Biochemist: The target is endo-type membrane-bound lytic murein transglycosylase A from Klebsiella pneumoniae, and the binder is a nanobody.

Target sequence: CSSKHDYTNPPWNPEVPVKRAMQWMPISEKAGAAWGVDPQLITAIIAIESGGNPAVVSKSGAVGLMQLKPSTSGRDVYRRMGWRGEPSVSELKNPERNISMGAAYLSILENGPLAGIKDPQVMRYAVVVSYANGAGALLRTFSSDRQDAIDEINDLDADEFFEHVVKKHPAPQAPRYIWKLQKALDAM

Starting nanobody: EVQLVESGGGLVQPGRSLTLSCAASGFNLIKYQFGWYRQAPGKQRELVAAISVFMTYYADSVKGRFTISRDNAKNSIYLQMNSLRPEDTALYYCAAQHFIPPEAYWGQGTQVTVSS

Predicted complex (target, then binder):
Amino acid sequence: CSSKHDYTNPPWNPEVPVKRAMQWMPISEKAGAAWGVDPQLITAIIAIESGGNPAVVSKSGAVGLMQLKPSTSGRDVYRRMGWRGEPSVSELKNPERNISMGAAYLSILENGPLAGIKDPQVMRYAVVVSYANGAGALLRTFSSDRQDAIDEINDLDADEFFEHVVKKHPAPQAPRYIWKLQKALDAM
Amino acid sequence: EVQLVESGGGLVQPGRSLTLSCAASGFNLIKYQFGWYRQAPGKQRELVAAISVFMTYYADSVKGRFTISRDNAKNSIYLQMNSLRPEDTALYYCAAQHFIPPEAYWGQGTQVTVSS
């Protein structure tokens, strides 16, 4: 007999984090419009990642409202934009810069490695898991070939995709992130 | 139709200022990054400054001296160039870039010459 990892433990209450994240909605709407990203998804990620606090820095160096790492997600955005270097911690504590860069990163995920996912809710789940753990890790749970992985994802509805992540994704936090996304979106 | 038209170049003495303008017609300013590039004789074109929604970038050689800005009502992008040096002499181009899918538009350029 074995027990499964329970991605709902410990409990998480979205109400205060979502209320705080909603205060940034004017910025999230403008950044979302610029990058073609749903501002509700941006708001949910803010709630999950920082609870709406622009000053948060994690032990692993993730910074600000959307918990961007200067040398990884931040540098990826800089590189996409043709910019040298990476954002500083100080820059990433600025709400406008953090949210705009986070929206850019979400757009890179949706229009790059995850391009071709047809169901909007499946795309949301795939983007959130990829935001947290990388798109490569997610896609490899389906196939070593990106297009084959996308084709398999497109055979699933949102519940089946979530079940796949629960059973197959190597990071125990991946299904928890989808669960938090669901709770955050419901609280909006 | 999209169009980028630069203006404001000229001959100036070291230490003086110039403002370059780029009229950006036919663009959704929110969706594009706008940048100023420059190319000196015998050198590669380099990004000098860029502006996107809520974000700006400056090359190290111009930080603290140049400021990029955007006026959405006038569909215009500006480069304020202060404390000009002979090394800033170049043909300056306005560019509009879209990254997904990749796309770029260029103006014809405006000459800036900094000399005594």

Numbering is sequential along each chain, with no antibody scheme. Where is the site?

Structural biologist: It is mostly helical, mixing nonpolar target residues such as Ile27, Ala34, Trp35, Met81 and Met101 with charged ones such as Lys30, Arg80, Glu96 and Arg97. A loop adds Trp83 and Arg84. All structures and outcomes here are computed, and none has been checked by experiment.

Biochemist: The first candidate is I100S, in CDR3, where the isoleucine touches target Ser107, Ile108 and Asn111. Is it a stronger binder?

Structural biologist: No, it is predicted to bind about as well. The serine hydrogen-bonds to target Asn111, perhaps offsetting the lost packing. The starting design remains the current lead.

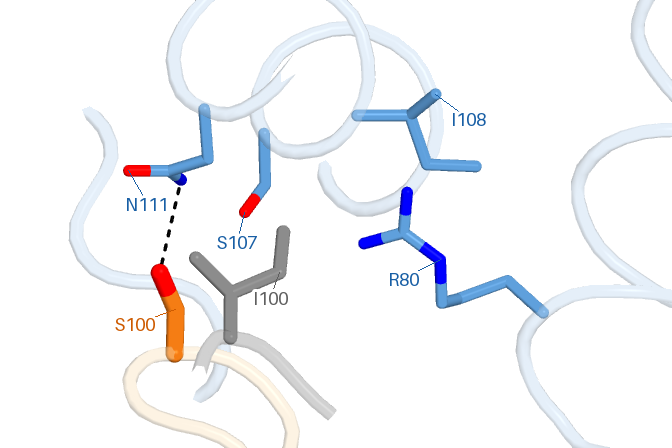
I100S beside target Ser107, Ile108 and Asn111, with the old side chain gray, the new one orange and target residues blue. The close-ups each come from a single predicted structure, whose polar contacts are dashed; the discussion ignores those that don't recur across predictions.

Biochemist: CDR2's Met55 lies against target Met81, Trp83, Ser100 and Met101. Does M55N raise, lower or preserve binding?

Structural biologist: It lowers predicted binding sharply, and the nanobody cannot be placed reliably. A short, polar amide probably suits this largely greasy patch poorly.

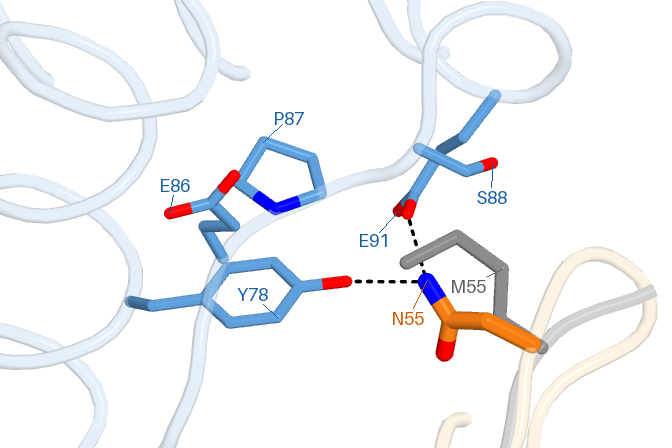
M55N with target Tyr78, Glu86 and Glu91, the old binder superimposed on the new pose.

Biochemist: CDR1's Lys31 grazes target Ala33 and Ala34, while CDR3's Phe99 rests on target Arg80 and Met81. What do K31V and F99Y together do to affinity?

Structural biologist: They reduce it in the model. The valine stays peripheral, and the tyrosine meets target Trp35 and Met81. Binder Ile30 loses target Lys30, and binder Ile100 loses target Asn111. Those losses may matter, but neither mutation can be blamed alone.

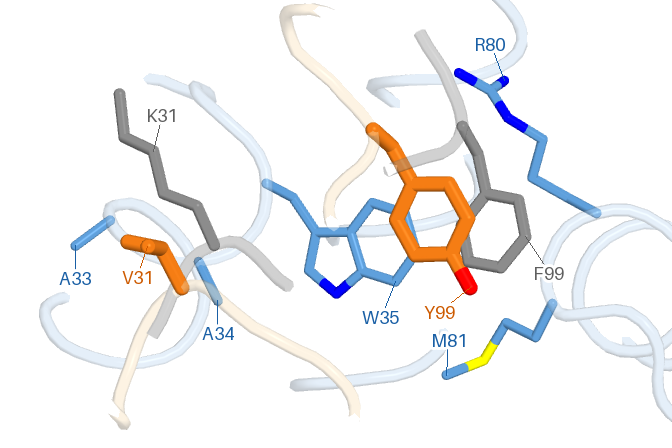
K31V and F99Y with target Ala33, Ala34, Trp35, Arg80 and Met81.

Biochemist: Now F99Y comes with T56E, whose CDR2 threonine only brushes target Trp83 and Arg97. Is that a gain in affinity?

Structural biologist: No, predicted affinity is essentially unchanged. The glutamate's backbone hydrogen-bonds to target Arg97, and the tyrosine contacts target Trp35, Arg80 and Ile108, hydrogen-bonding to Arg80. Binder Ile30 again loses target Lys30, so gains and losses may cancel. Neither mutation is kept.

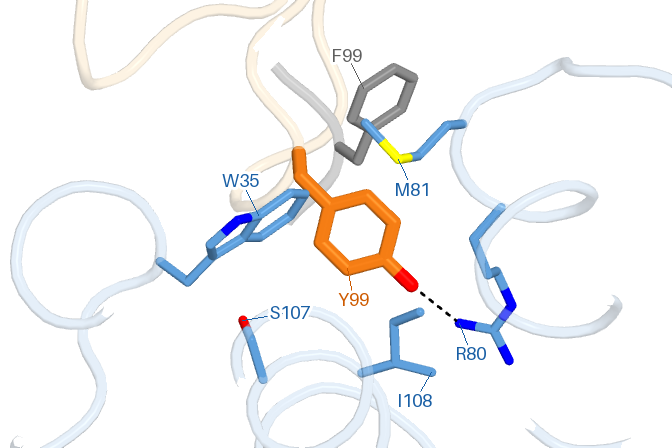
F99Y among target Trp35, Arg80, Met81 and Ile108.

Biochemist: M55L alters the methionine beside target Trp83 and Met101, and I100V trims the isoleucine beside target Ile108. Verdict on the pair?

Structural biologist: Beneficial, by prediction, and this becomes the current lead. The leucine keeps the methionine's partners and adds target Arg97, while the valine retains only target Asn111. Binder Phe99 gains a backbone hydrogen bond to target Arg80. Leucine may fill the patch with less flexibility, though its contribution isn't isolated.

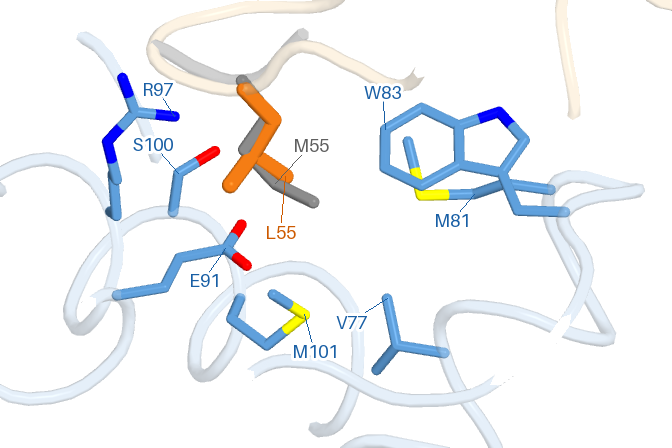
M55L among target Met81, Trp83, Arg97, Ser100 and Met101.

Biochemist: CDR3's Pro102 has no lasting target contact. Is the P102E candidate a stronger binder?

Structural biologist: No, its computed binding is about the same, so proline stays. The glutamate forms a salt bridge with target Arg80, but contacts with target Lys30 and Arg84 are lost elsewhere. An exposed ion pair may also barely repay the cost of shedding water.

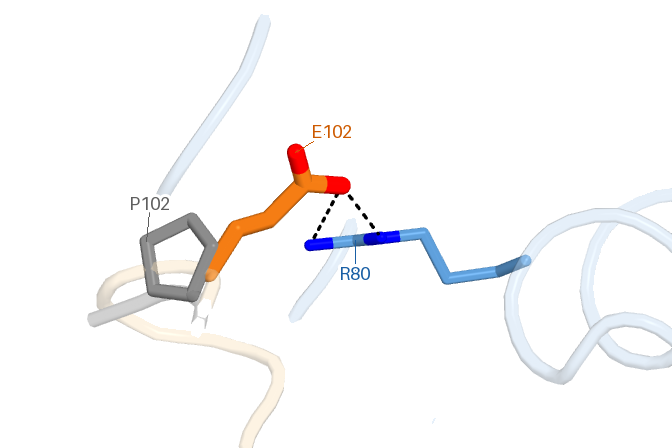
P102E beside target Arg80.

Biochemist: Binder Phe99 now touches target Trp35, Arg80 and Met81. Is binding raised, lowered or preserved by F99L?

Structural biologist: Predicted binding rises, and the mutation joins the current lead. The leucine nestles against target Ala34, Trp35 and Met81, keeping the backbone bond to Arg80. Binder Lys31 gains a hydrogen bond to target Ala33's backbone, and binder Val100 trades target Asn111 for Trp35. The smaller hydrophobe probably lets the loops settle better.

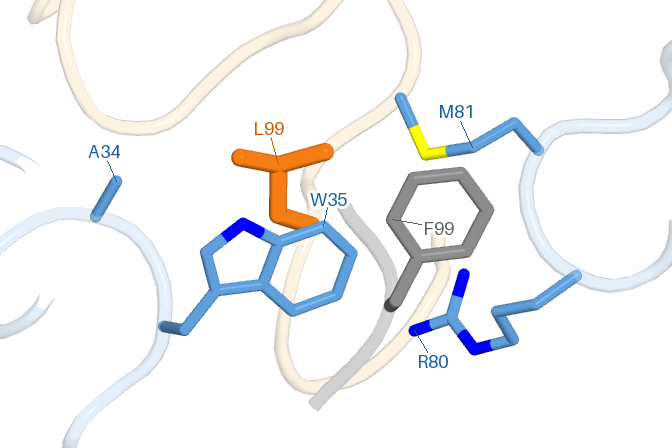
F99L with target Ala34, Trp35, Arg80 and Met81.

Biochemist: K31F with L99V replaces that hydrogen-bonding lysine and that leucine. What does this do to affinity?

Structural biologist: It is predicted to reduce it greatly. The phenylalanine touches target Ala33 without the hydrogen bond. The valine keeps target Trp35 and the backbone bond but loses Ala34 and Met81. It may be too short, although either mutation could be responsible.

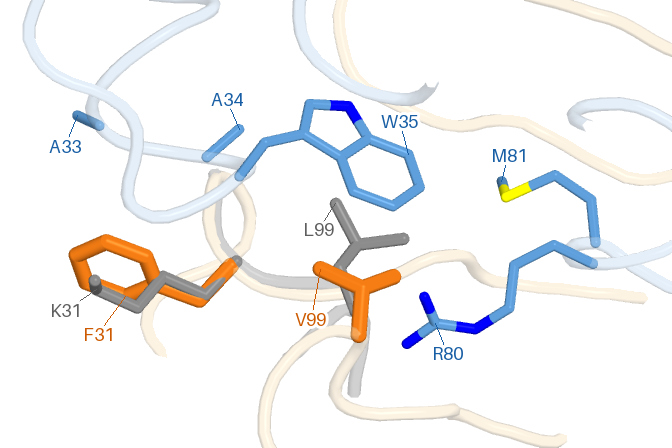
K31F and L99V with target Ala33, Ala34, Trp35 and Met81.

Biochemist: CDR2's Phe54 sits against target Ile27, Lys30, Glu96 and Ser100, and binder Val100 against target Trp35. Does F54H with V100T gain affinity?

Structural biologist: No, modelled affinity drops sharply, with no trustworthy placement. Both mutations add polarity. Since serine was tolerated earlier at binder position 100, I suspect the loss of the phenyl ring.

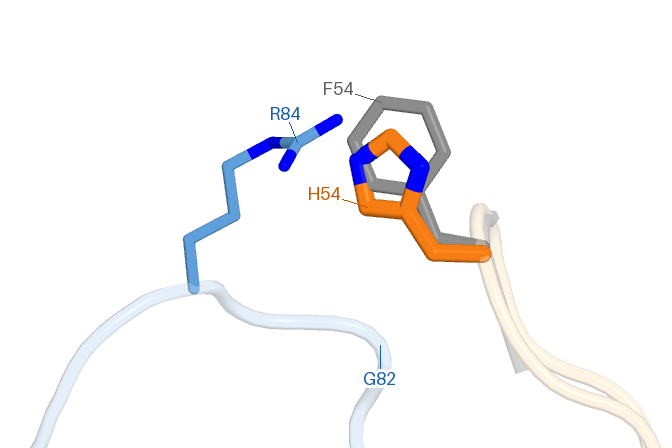
F54H with target Gly82 and Arg84, the old binder superimposed on the new pose.

Biochemist: CDR2's Ser52 has no consistent target partner, and CDR3's Gln97 just skims target Met81. Verdict on S52A with Q97M?

Structural biologist: Slightly beneficial in the prediction, and both enter the current lead. The alanine hardly reaches target Met81, and the methionine makes no stable contact, so the contacts don't explain the gain.

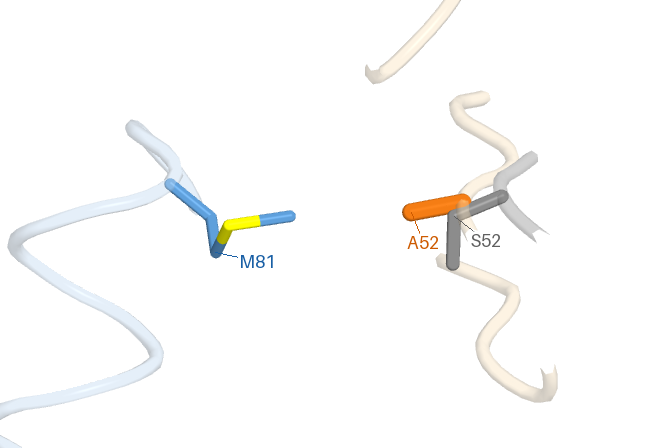
S52A beside target Met81.

Biochemist: In CDR1, Ile30 leans on target Lys30, while Tyr32 has no regular target contact. Does I30E with Y32W make a stronger binder?

Structural biologist: No, computed affinity is about the same, and neither is adopted. The glutamate makes a salt bridge to target Lys30, and the tryptophan finds no steady partner. Binder Lys31 loses its bond to target Ala33, possibly cancelling any benefit.

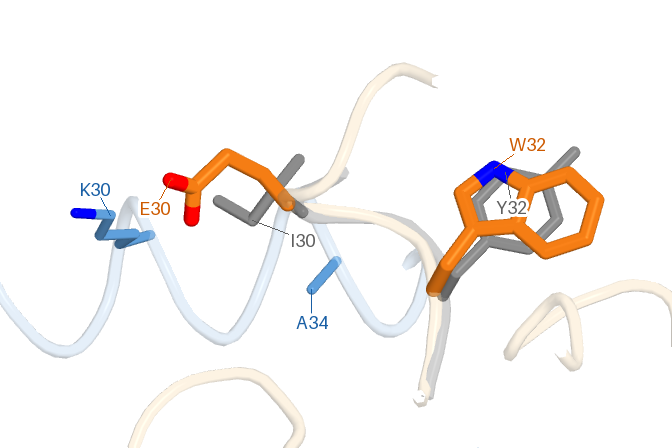
I30E and Y32W with target Lys30 and Ala34.

Biochemist: CDR1's Gln33 touches target Met81 and Trp83, hydrogen-bonding to Trp83 and to Met81's backbone. Binder Val100 still meets target Trp35. Does Q33I with V100D raise, lower or preserve binding?

Structural biologist: It preserves it in the model, so the current lead stands. The isoleucine contacts target Trp35 and Met81, and the aspartate hydrogen-bonds to target Asn111. New packing, including binder Ala52 and Val53 against target Trp35, may compensate for the glutamine's bonds.

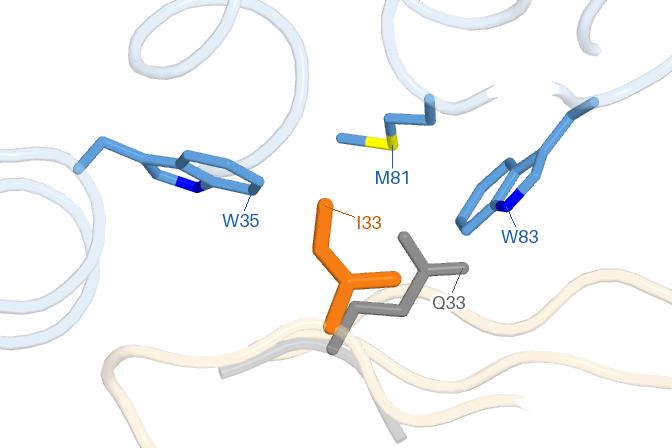
Q33I with target Trp35, Met81 and Trp83.

Biochemist: Suppose V100D instead accompanies F54S, removing the ring between target Ile27, Lys30, Glu96 and Ser100. What happens to affinity?

Structural biologist: Predicted affinity falls steeply. The serine retains only target Glu96, with a hydrogen bond, and the aspartate forms a salt bridge to target Arg80. Binder Val53 and Tyr57 lose their hydrogen bonds to target Ser100 and Arg84, respectively. V100D was tolerated in the previous candidate, which suggests the ring anchors CDR2.

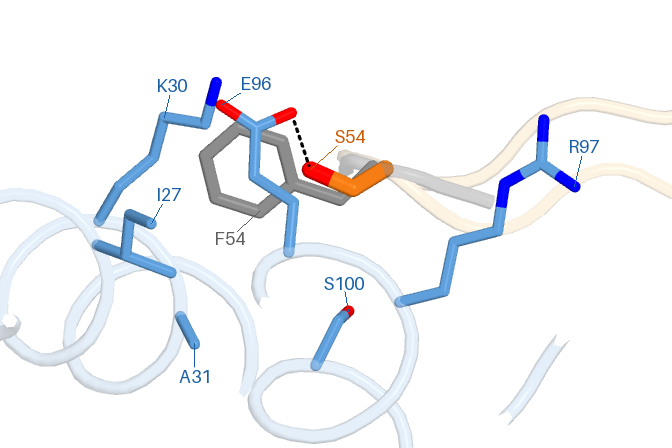
F54S among target Ile27, Lys30, Glu96 and Ser100.

Biochemist: CDR3's Pro102 now only grazes target Arg80. Is P102G a gain-of-affinity mutation?

Structural biologist: No, expected affinity hardly moves, and proline is kept. The glycine has no steady partner. Binder Leu47 picks up target Trp83 and binder Pro101 picks up target Asn111, while binder Leu55 loses target Met101 and binder Leu99 loses its bond to target Arg80. As with glutamate here, the shifts seem to balance.

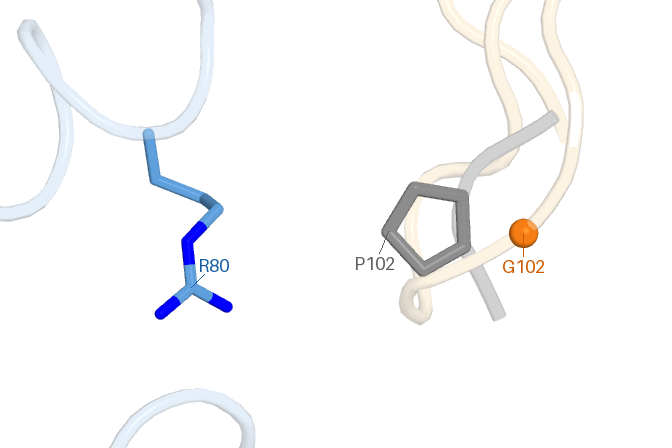
P102G beside target Arg80.

Biochemist: F54I replaces the ring beside target Ile27 and Lys30, and L55F replaces the leucine touching target Trp83, Arg97, Ser100 and Met101. Verdict on the combination?

Structural biologist: Strongly detrimental, by prediction. The new phenylalanine keeps the leucine's partners. The isoleucine contacts target Glu96, Arg97 and Ser100 but misses Ile27 and Lys30, and CDR1 loses contacts too. Shape seems to matter as well as hydrophobicity, though the two mutations can't be separated.

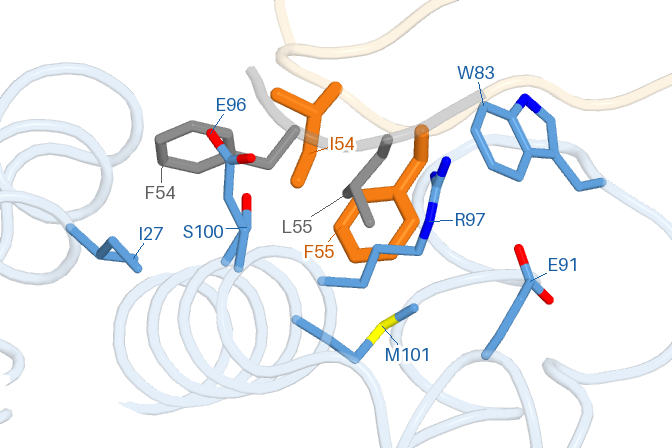
F54I and L55F among target Ile27, Trp83, Glu96, Arg97, Ser100 and Met101.

Biochemist: CDR2's Val53 touches target Lys30 and Ala34, and its backbone hydrogen-bonds to target Ser100. Binder Leu55 still lies against target Trp83 and Met101. Is V53Y with L55Q a stronger binder?

Structural biologist: No, it is predicted to be far weaker, and the nanobody sits differently. The tyrosine meets target Gly82, and the glutamine scarcely reaches target Arg79. An amide at binder position 55 may again suit the greasy patch poorly, though the tyrosine's bulk could also be responsible.

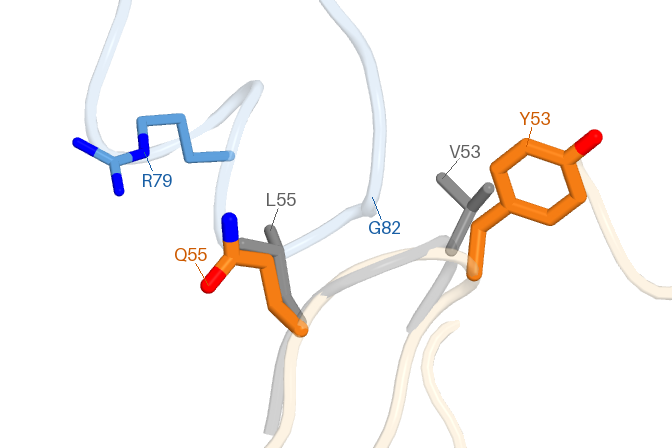
V53Y and L55Q with target Arg79 and Gly82, the old binder superimposed on the new pose.

Biochemist: Which design is best overall?

Structural biologist: The one carrying S52A, M55L, Q97M, F99L and I100V. It is predicted to bind far better than the starting nanobody, with a confidently modelled interface.

Final nanobody: EVQLVESGGGLVQPGRSLTLSCAASGFNLIKYQFGWYRQAPGKQRELVAAIAVFLTYYADSVKGRFTISRDNAKNSIYLQMNSLRPEDTALYYCAAMHLVPPEAYWGQGTQVTVSS

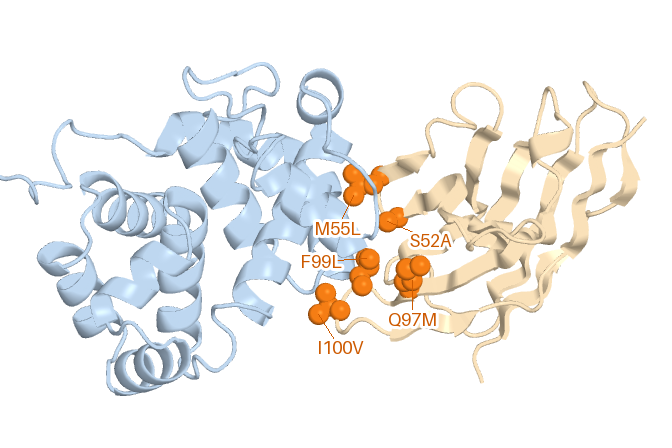
The final complex, with the target pale blue, the binder pale orange and the side chains that differ from the start as orange spheres.

Biochemist: So what does this target want from a binder?

Structural biologist: The predictions favor a well-fitted hydrophobic core from CDR2: Val53 against target Lys30 and Ala34, Phe54 reaching from target Ile27 to Glu96, and Leu55 against target Trp83 and Met101. Binder Gln33, Ala50 and Tyr57 also gather around target Trp83, though the glutamine appears replaceable. In CDR3, they favor leucine over phenylalanine at position 99, against target Ala34, Trp35 and Met81. Binder positions 100 and 102 look more forgiving.

They argue against replacing binder Phe54, putting a polar amide at binder position 55, or shortening Leu99 to valine, though most of that evidence comes from paired mutations. No candidate with a new salt bridge to target Lys30 or Arg80 improves predicted binding, so nonpolar fit seems to count for more here than added charge.